# Fitting a helical minibinder to a DUF4375 protein

This site asks a binder to cover exposed aromatic and aliphatic side chains while also satisfying the backbone groups of a strand and the charges around the rim. The target is a DUF4375 domain-containing protein from Pedobacter psychrophilus, and the binder is a 72-residue minibinder.

Target sequence: MTKNVLYLQSFIIILNLENNLIVIKVKIDNEKQPTYINITTKNNGVNITYAYHVLQSDKNEFGNINCYIPAFDIYFFAKSEEEGVLIGKALTKTFFSYWFSNQGMEKFALEINRLGFTSKNHQTAMFQLVKEKKIKNSIRFNSIRENIPAGFETARKKIQTGELNAA

Starting binder: MSIRELLRELRERARSIPGMDPEEYEDELYELYMQFKRLARRYPDMTEEEKEEFEEIGEMINRLLRAYLERN

Predicted starting complex, target first:
Amino acid sequence: MTKNVLYLQSFIIILNLENNLIVIKVKIDNEKQPTYINITTKNNGVNITYAYHVLQSDKNEFGNINCYIPAFDIYFFAKSEEEGVLIGKALTKTFFSYWFSNQGMEKFALEINRLGFTSKNHQTAMFQLVKEKKIKNSIRFNSIRENIPAGFETARKKIQTGELNAA
Amino acid sequence: MSIRELLRELRERARSIPGMDPEEYEDELYELYMQFKRLARRYPDMTEEEKEEFEEIGEMINRLLRAYLERN
Repeated sequence: MTKNVLYLQSFIIILNLENNLIVIKVKIDNEKQPTYINITTKNNGVNITYAYHVLQSDKNEFGNINCYIPAFDIYFFAKSEEEGVLIGKALTKTFFSYWFSNQGMEKFALEINRLGFTSKNHQTAMFQLVKEKKIKNSIRFNSIRENIPAGFETARKKIQTGELNAA
Repeated sequence: MSIRELLRELRERARSIPGMDPEEYEDELYELYMQFKRLARRYPDMTEEEKEEFEEIGEMINRLLRAYLERN
């Protein structure tokens, strides 16, 4: 496809399909609600707060809604939109428990870096997590993942937040 | 391994989780999910019967996730 100056983040492309049907092709949304991970020290441990989008498709042939969380690359099914929110909360909580608490700060740092999370002082933040194994005040990571899988281009988008307290 | 064998493995692993200690539950549940996710990439290649079983396993995993959330 031609690489034009059509910026997906700034434009809506309208395609006319047979018999004057109009299909809204692409809308750029990433400025509205950024995805983040915020890691803060507390008295006897670490507090992790985070935000993410859940994309929810229409029901498939088995009556399930396909769900995707781009920030953490999490796919799942749900019987309803409400269940999709709940399962997404459970999966994100297990994601942080597994990587941060079970696998440790070095593997956690590698995983969020692989997912595209970055910090303003990224090298310093990574050094604190991996080498010092200490979080002085707080560390904030942001992600602008724009990869929307096939089948989710028109999915409903829901903003969610979560929290985990780690020792 | 074939899709059928991978589905059998997933189902058996999901069935083992309710008997685990709470501390092992979180890690095993996330590992089970990762295994399910890897198999999901082959969904277009599944037969109709295999797709149905895959969806059933997904429902089993969802029940485990809901139970996990209730325990905090």

All structures and binding effects here are computed predictions, not measurements. Each candidate mutates the template, the best binder so far, and is compared with it.

## 1. Positions 52 and 62

In silico, lysine in place of Glu52 and histidine in place of Asn62 should lower affinity sharply. In the template, Glu52 rests on the target's Phe62, and Asn62 hydrogen-bonds to the backbone of the target's Phe77. No reliable complex emerges, so the cause stays open.

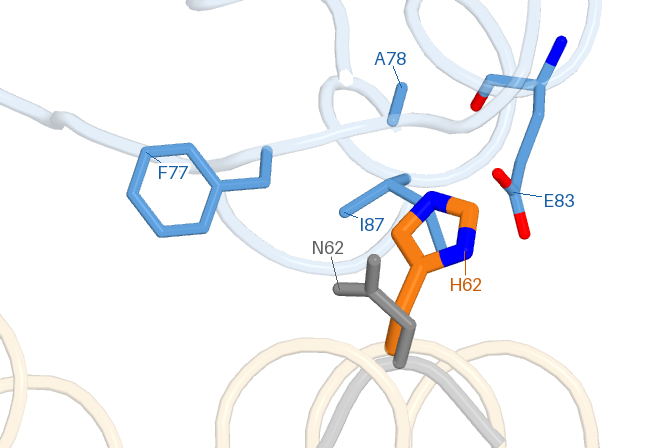
Histidine at 62, overlaid on the template's pose near target Phe77 and Ile87, with the old side chain gray, the new orange and target residues blue. Only one of the repeated predictions is pictured each time, with dashes for its possible hydrogen bonds; the discussion ignores those that don't recur across predictions.

## 2. Positions 27 and 30

The short version for isoleucine in place of Asp27 and phenylalanine in place of Tyr30: likely much better binding. Hydrogen bonds to the target's Asn102 and Trp99 disappear, but both new residues pack against its Tyr98, and Ile27 also reaches its Ser97. This aromatic patch probably favors nonpolar cover. The candidate becomes the template.

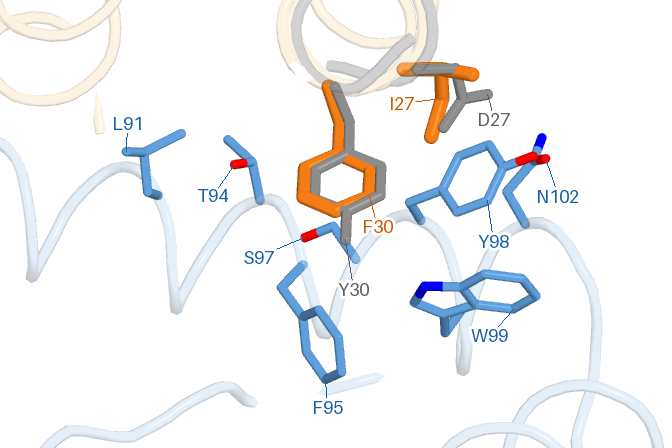
Ile27 and Phe30 beside target Phe95, Tyr98, Trp99 and Asn102.

## 3. Positions 31 and 33

Swapping in leucine for both Glu31 and Tyr33 is predicted to leave a much weaker binder. Leu31 still touches the target's Tyr98, but Leu33 cannot replace tyrosine's hydrogen bond to the target's Tyr75 backbone, which may explain why the binder shifts.

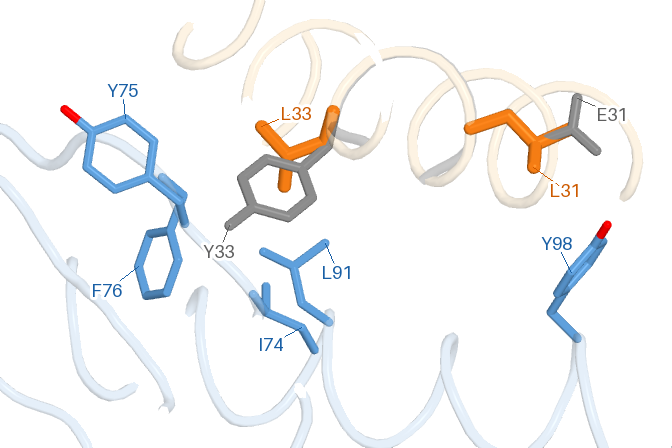
Leu31 and Leu33 near target Tyr75, Leu91 and Tyr98, with the old binder overlaid.

## 4. Positions 43 and 62

In silico, isoleucine in place of Tyr43 and glutamate in place of Asn62 should lower affinity greatly. The binder moves, bringing the previously free position 43 onto the target's Leu8 and Ile12. Glutamate lacks asparagine's hydrogen-bond donor, and the link to the target's Phe77 backbone is lost.

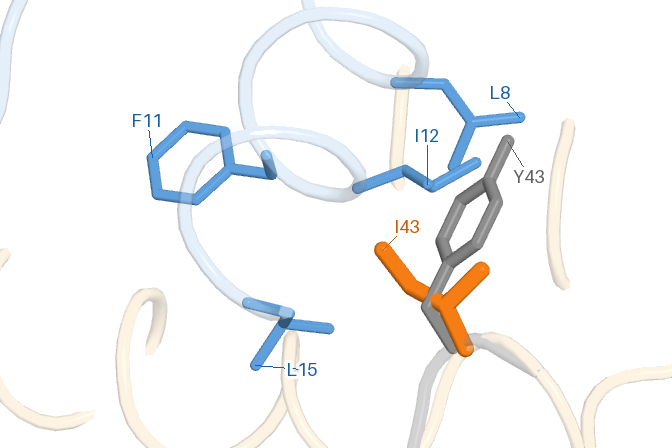
Ile43 near target Leu8 and Ile12, with the old binder overlaid.

## 5. Positions 55 and 59

The short version for alanine in place of Glu55 and aspartate in place of Glu59: likely no change. Glu55 only grazes the target, and Ala55 meets its Leu8. The shorter Asp59 loses the salt bridge to the target's Lys79, which therefore seems dispensable. The template stays.

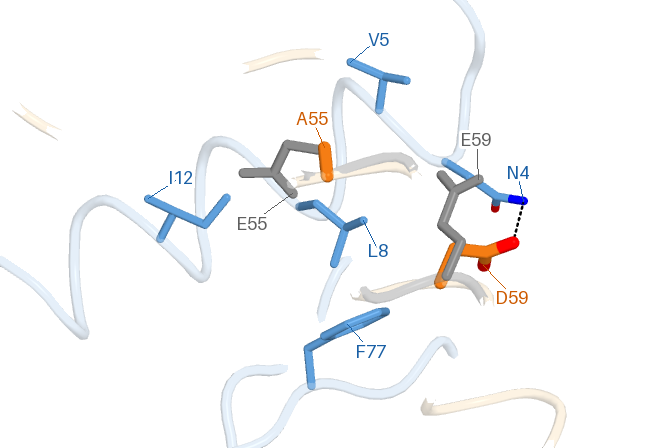
Ala55 and Asp59 near target Asn4, Leu8 and Phe77, with the old binder overlaid.

## 6. Positions 30 and 34

Swapping in methionine for Phe30 and glutamate for Met34 is expected to leave a weaker binder. Met30 keeps the ring's neighbors, but Glu34 lets go of the target's Tyr98 and the pose shifts. Thinner nonpolar cover there is a plausible cause.

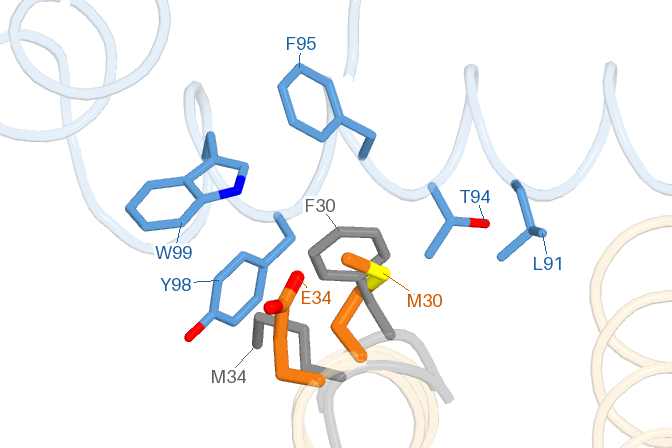
Met30 and Glu34 near target Phe95 and Tyr98.

## 7. Positions 27, 31, 33 and 54

In silico, arginine in place of Ile27, aspartate in place of Glu31, phenylalanine in place of Tyr33 and isoleucine in place of Phe54 should lower affinity sharply. Arg27 leaves the target, Asp31 only brushes its Tyr98, and Phe33 lacks the hydroxyl that bonds to its Tyr75 backbone. Position 54 has no steady partner either way. Several losses may add up.

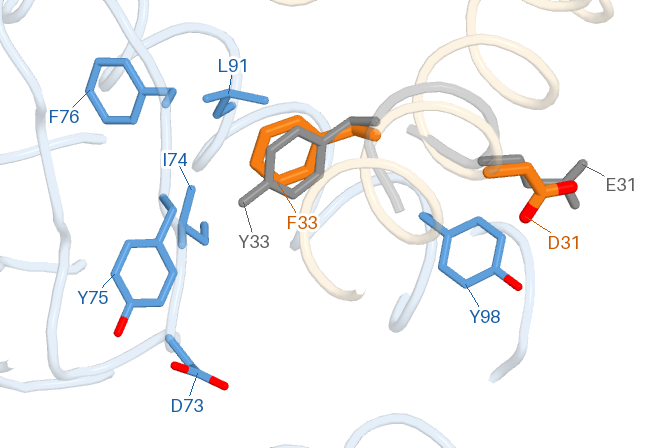
Asp31 and Phe33 near target Ile74, Tyr75, Leu91 and Tyr98.

## 8. Positions 27 and 51

The short version for glutamate in place of Ile27 and histidine in place of Lys51: likely worse binding. Glu27 hydrogen-bonds to the target's Asn102 but loses its Ser97, while position 51 is hardly engaged before or after. The bond probably fails to repay the cost of partly burying a charge.

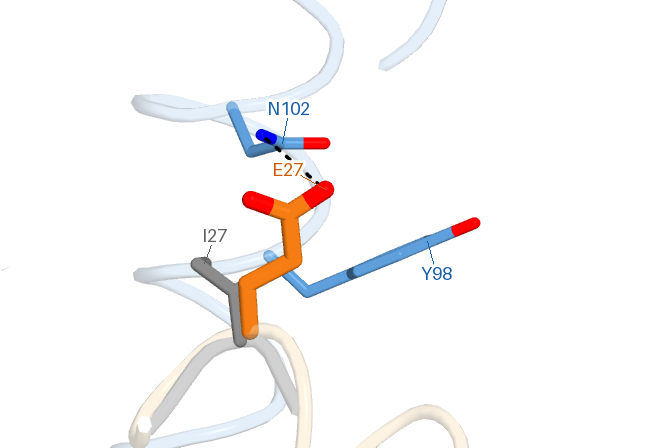
Glu27 beside target Tyr98 and Asn102, with the old binder overlaid.

## 9. Positions 43 and 62

Swapping in leucine for Tyr43 and aspartate for Asn62 is predicted to leave a far weaker binder. As in candidate 4, the binder slides, position 43 meets the target's Leu8 and Ile12, and the bond to its Phe77 backbone vanishes. Aspartate matches asparagine in size, so the amide may be what matters, though Leu43 could also be responsible.

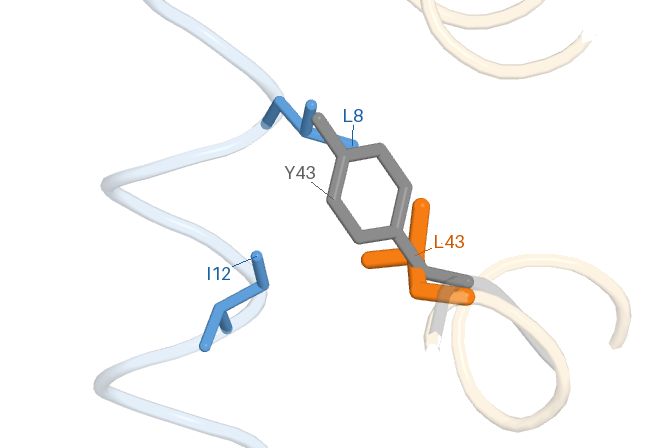
Leu43 near target Leu8 and Ile12, with the old binder overlaid.

## 10. Positions 30 and 54

In silico, leucine in place of both Phe30 and Phe54 should lower affinity greatly. Leu54 gains contact with the target's Phe77, but Leu30 no longer reaches its Phe95, and the pose changes. The smaller side chain probably underfills this aromatic patch.

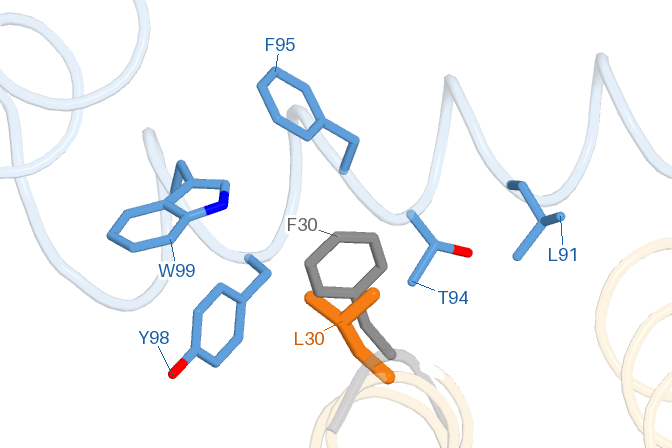
Leu30 near target Thr94, Phe95 and Tyr98.

## 11. Positions 30, 33, 55 and 68

The short version for leucine in place of Phe30, lysine in place of Tyr33, alanine in place of Glu55 and arginine in place of Tyr68: likely much worse binding. No dependable pose remains to explain it. The lost rings had covered the target's Leu91, Thr94 and Phe95, where charged replacements may fit poorly.

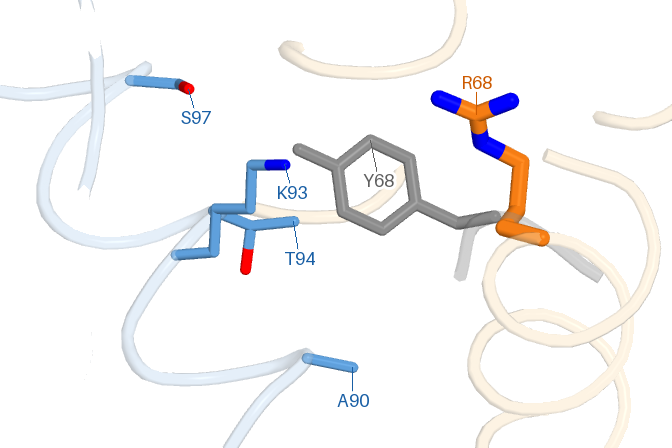
Arg68 overlaid on the template's pose near target Ala90, Lys93 and Thr94.

## 12. Positions 52 and 65

Swapping in lysine for both Glu52 and Leu65 is expected to leave a much weaker binder, again without a trustworthy pose. Glu52 has no steady partner in this template, whereas Leu65 sits on the target's Ile87, Ala90 and Leu91. Burying a charge there is probably costly, although Lys52 also appears in candidate 1.

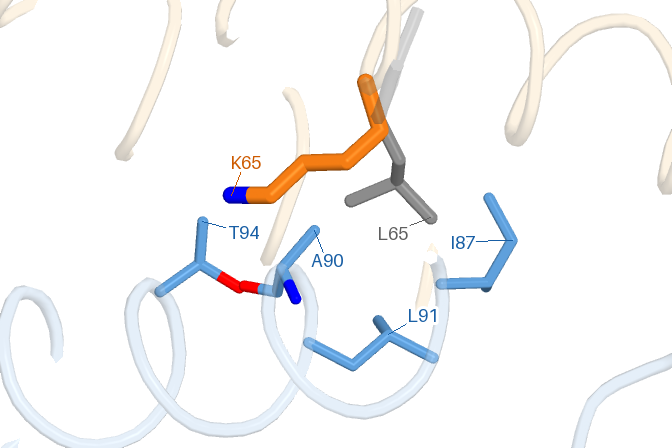
Lys65 overlaid on the template's pose near target Ile87, Ala90 and Leu91.

## 13. Positions 34 and 54

In silico, asparagine in place of Met34 and methionine in place of Phe54 should lower affinity sharply. Like Glu34 earlier, Asn34 loses the target's Tyr98, suggesting a need for nonpolar reach. Neither residue at 54 holds the target, and the contacts hardly explain so large a drop.

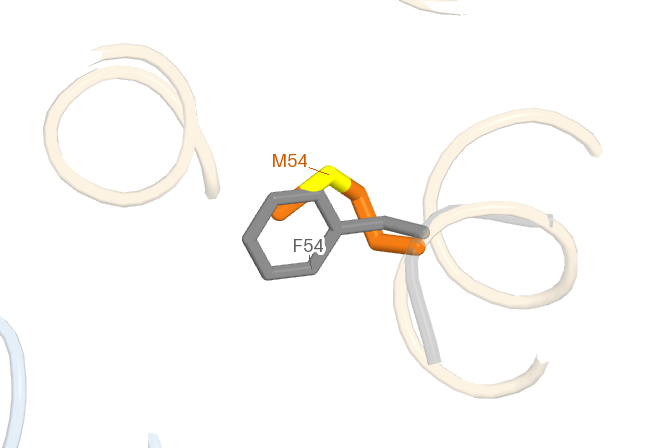
Met54 with the old binder overlaid and no target residue close enough to draw.

## 14. Positions 48 and 55

The short version for arginine in place of Glu48 and tyrosine in place of Glu55: likely better binding. Both glutamates are largely idle. Arg48 now forms a salt bridge with the target's Glu61, while Tyr55 hydrogen-bonds to its Asn60 and packs against its Phe62, Asn64 and Phe77. Opposite charge and a ring with a polar tip both seem to suit this loop. This is the new template.

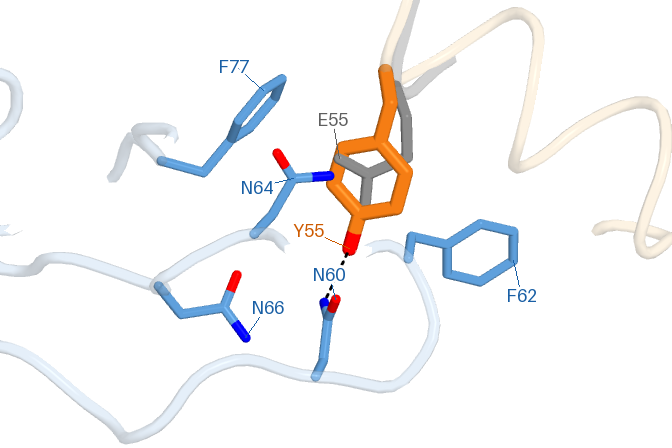
Tyr55 among target Asn60, Phe62, Asn64 and Phe77.

## 15. Positions 54 and 58

Swapping in leucine for Phe54 and asparagine for Gly58 is predicted to leave an equally good binder. Both positions go from grazing the target's Phe77 to packing on it, and Asn58 bonds to its backbone. The added contacts bring no evident gain, and the template is unchanged.

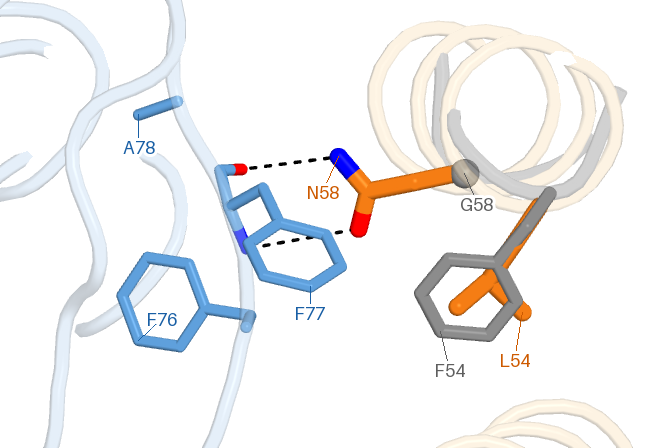
Leu54 and Asn58 beside target Phe77.

## 16. Positions 37 and 68

In silico, arginine in place of Lys37 and glutamine in place of Tyr68 should not alter affinity. Arg37 keeps the hydrogen bond to the target's Asp73 backbone but loses the salt bridge. Gln68 trades packing on the target's Lys93 and Thr94 for a hydrogen bond to Thr94, perhaps an even exchange. Neither is kept.

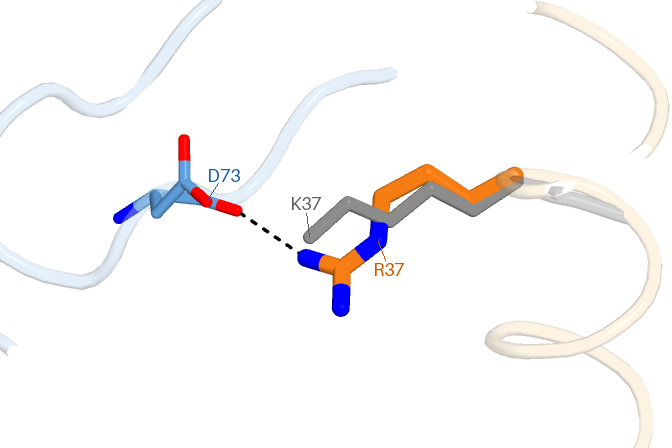
Arg37 beside target Asp73, with the old binder overlaid.

## 17. Positions 26, 43, 54 and 68

The short version for leucine in place of Glu26, glutamate in place of Tyr43, leucine in place of Phe54 and tryptophan in place of Tyr68: likely better binding. Leu26 gives up a hydrogen bond to the target's Ser97 but adds packing on its Thr94. The larger Trp68 extends to that same serine, Leu54 settles on the target's Phe77, and Glu43 stays free. Broader nonpolar cover may explain the gain, and all four mutations enter the template.

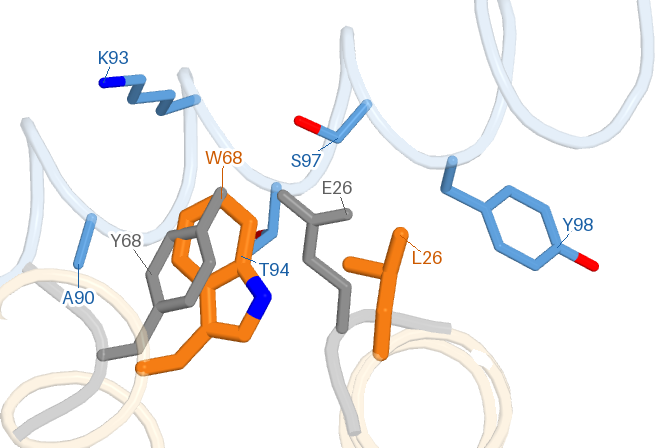
Leu26 and Trp68 around target Lys93, Thr94 and Ser97.

## 18. Positions 26, 41, 62 and 65

Swapping in glutamate for Leu26, tyrosine for Arg41, arginine for Asn62 and alanine for Leu65 is expected to leave a far weaker binder. The pose shifts, and Glu26 bonds to the target's Ser97. Tyr41 forfeits a salt bridge to its Asp73, Arg62 exchanges the bond to its Phe77 backbone for a salt bridge to its Glu83, and Ala65 loses its Ala90 and Leu91. The new polar contacts apparently cannot offset these losses.

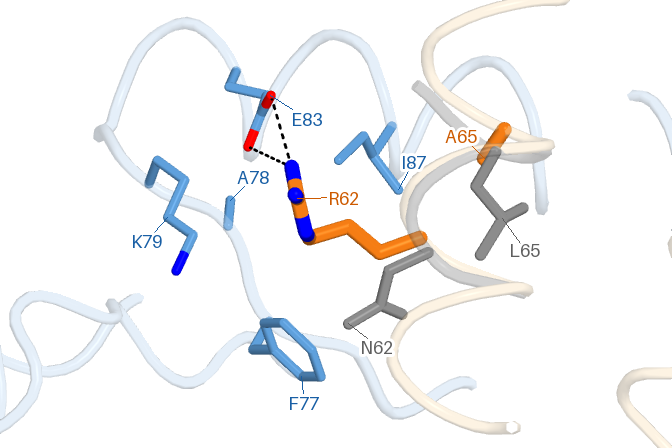
Arg62 and Ala65 near target Phe77, Glu83 and Ile87, with the old binder overlaid.

## 19. Positions 6 and 26

In silico, glutamate in place of both Leu6 and Leu26 should not alter affinity. Position 6 stays off the target, and Glu26 swaps packing for a hydrogen bond to the target's Ser97. Leu26 is thus probably not the main source of candidate 17's gain. The template stays.

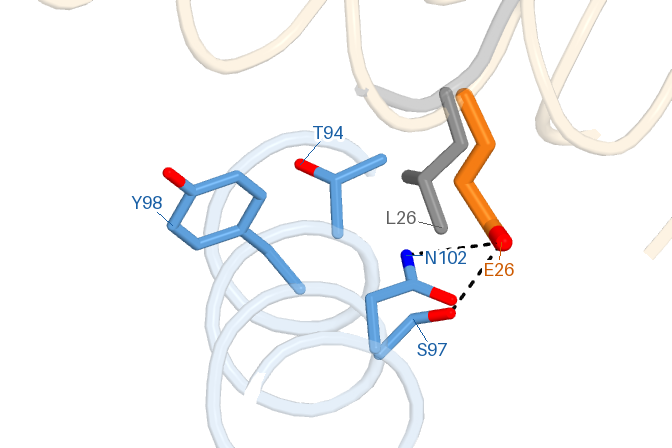
Glu26 near target Thr94 and Ser97.

## What the target wants

Candidate 17 is the best overall. It carries the mutations of candidates 2, 14 and 17, and is predicted to bind far better than the starting design.

Final binder: MSIRELLRELRERARSIPGMDPEEYLIELFELYMQFKRLARREPDMTREEKEELYEIGEMINRLLRAWLERN

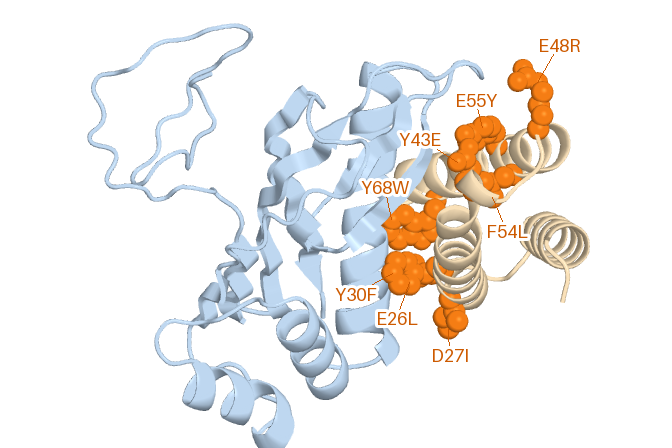
The final complex, with the target pale blue, the binder pale orange and side chains that differ from the start as orange spheres.

Since mutations arrive in groups, preferences at single positions are inferences. The predictions favor nonpolar cover on the target's helical face: isoleucine at binder position 27, phenylalanine at 30 and methionine at 34 around the target's aromatic patch, and leucine at 65 over its Ala90 and Leu91. Along the strand, they favor the binder's Tyr33 and Asn62, which hydrogen-bond to the target's backbone. At the loop, they favor the binder's Arg48 and Tyr55 together, facing the target's Glu61 and Phe62. Tryptophan suits binder position 68, though glutamine seems tolerated, and positions 26 and 59 look permissive.

The predictions argue against charge at binder positions 27, 34 and 65, smaller side chains at 30, and replacing Tyr33 or Asn62. New hydrogen bonds or salt bridges seem a poor trade when they cost that packing or those backbone links.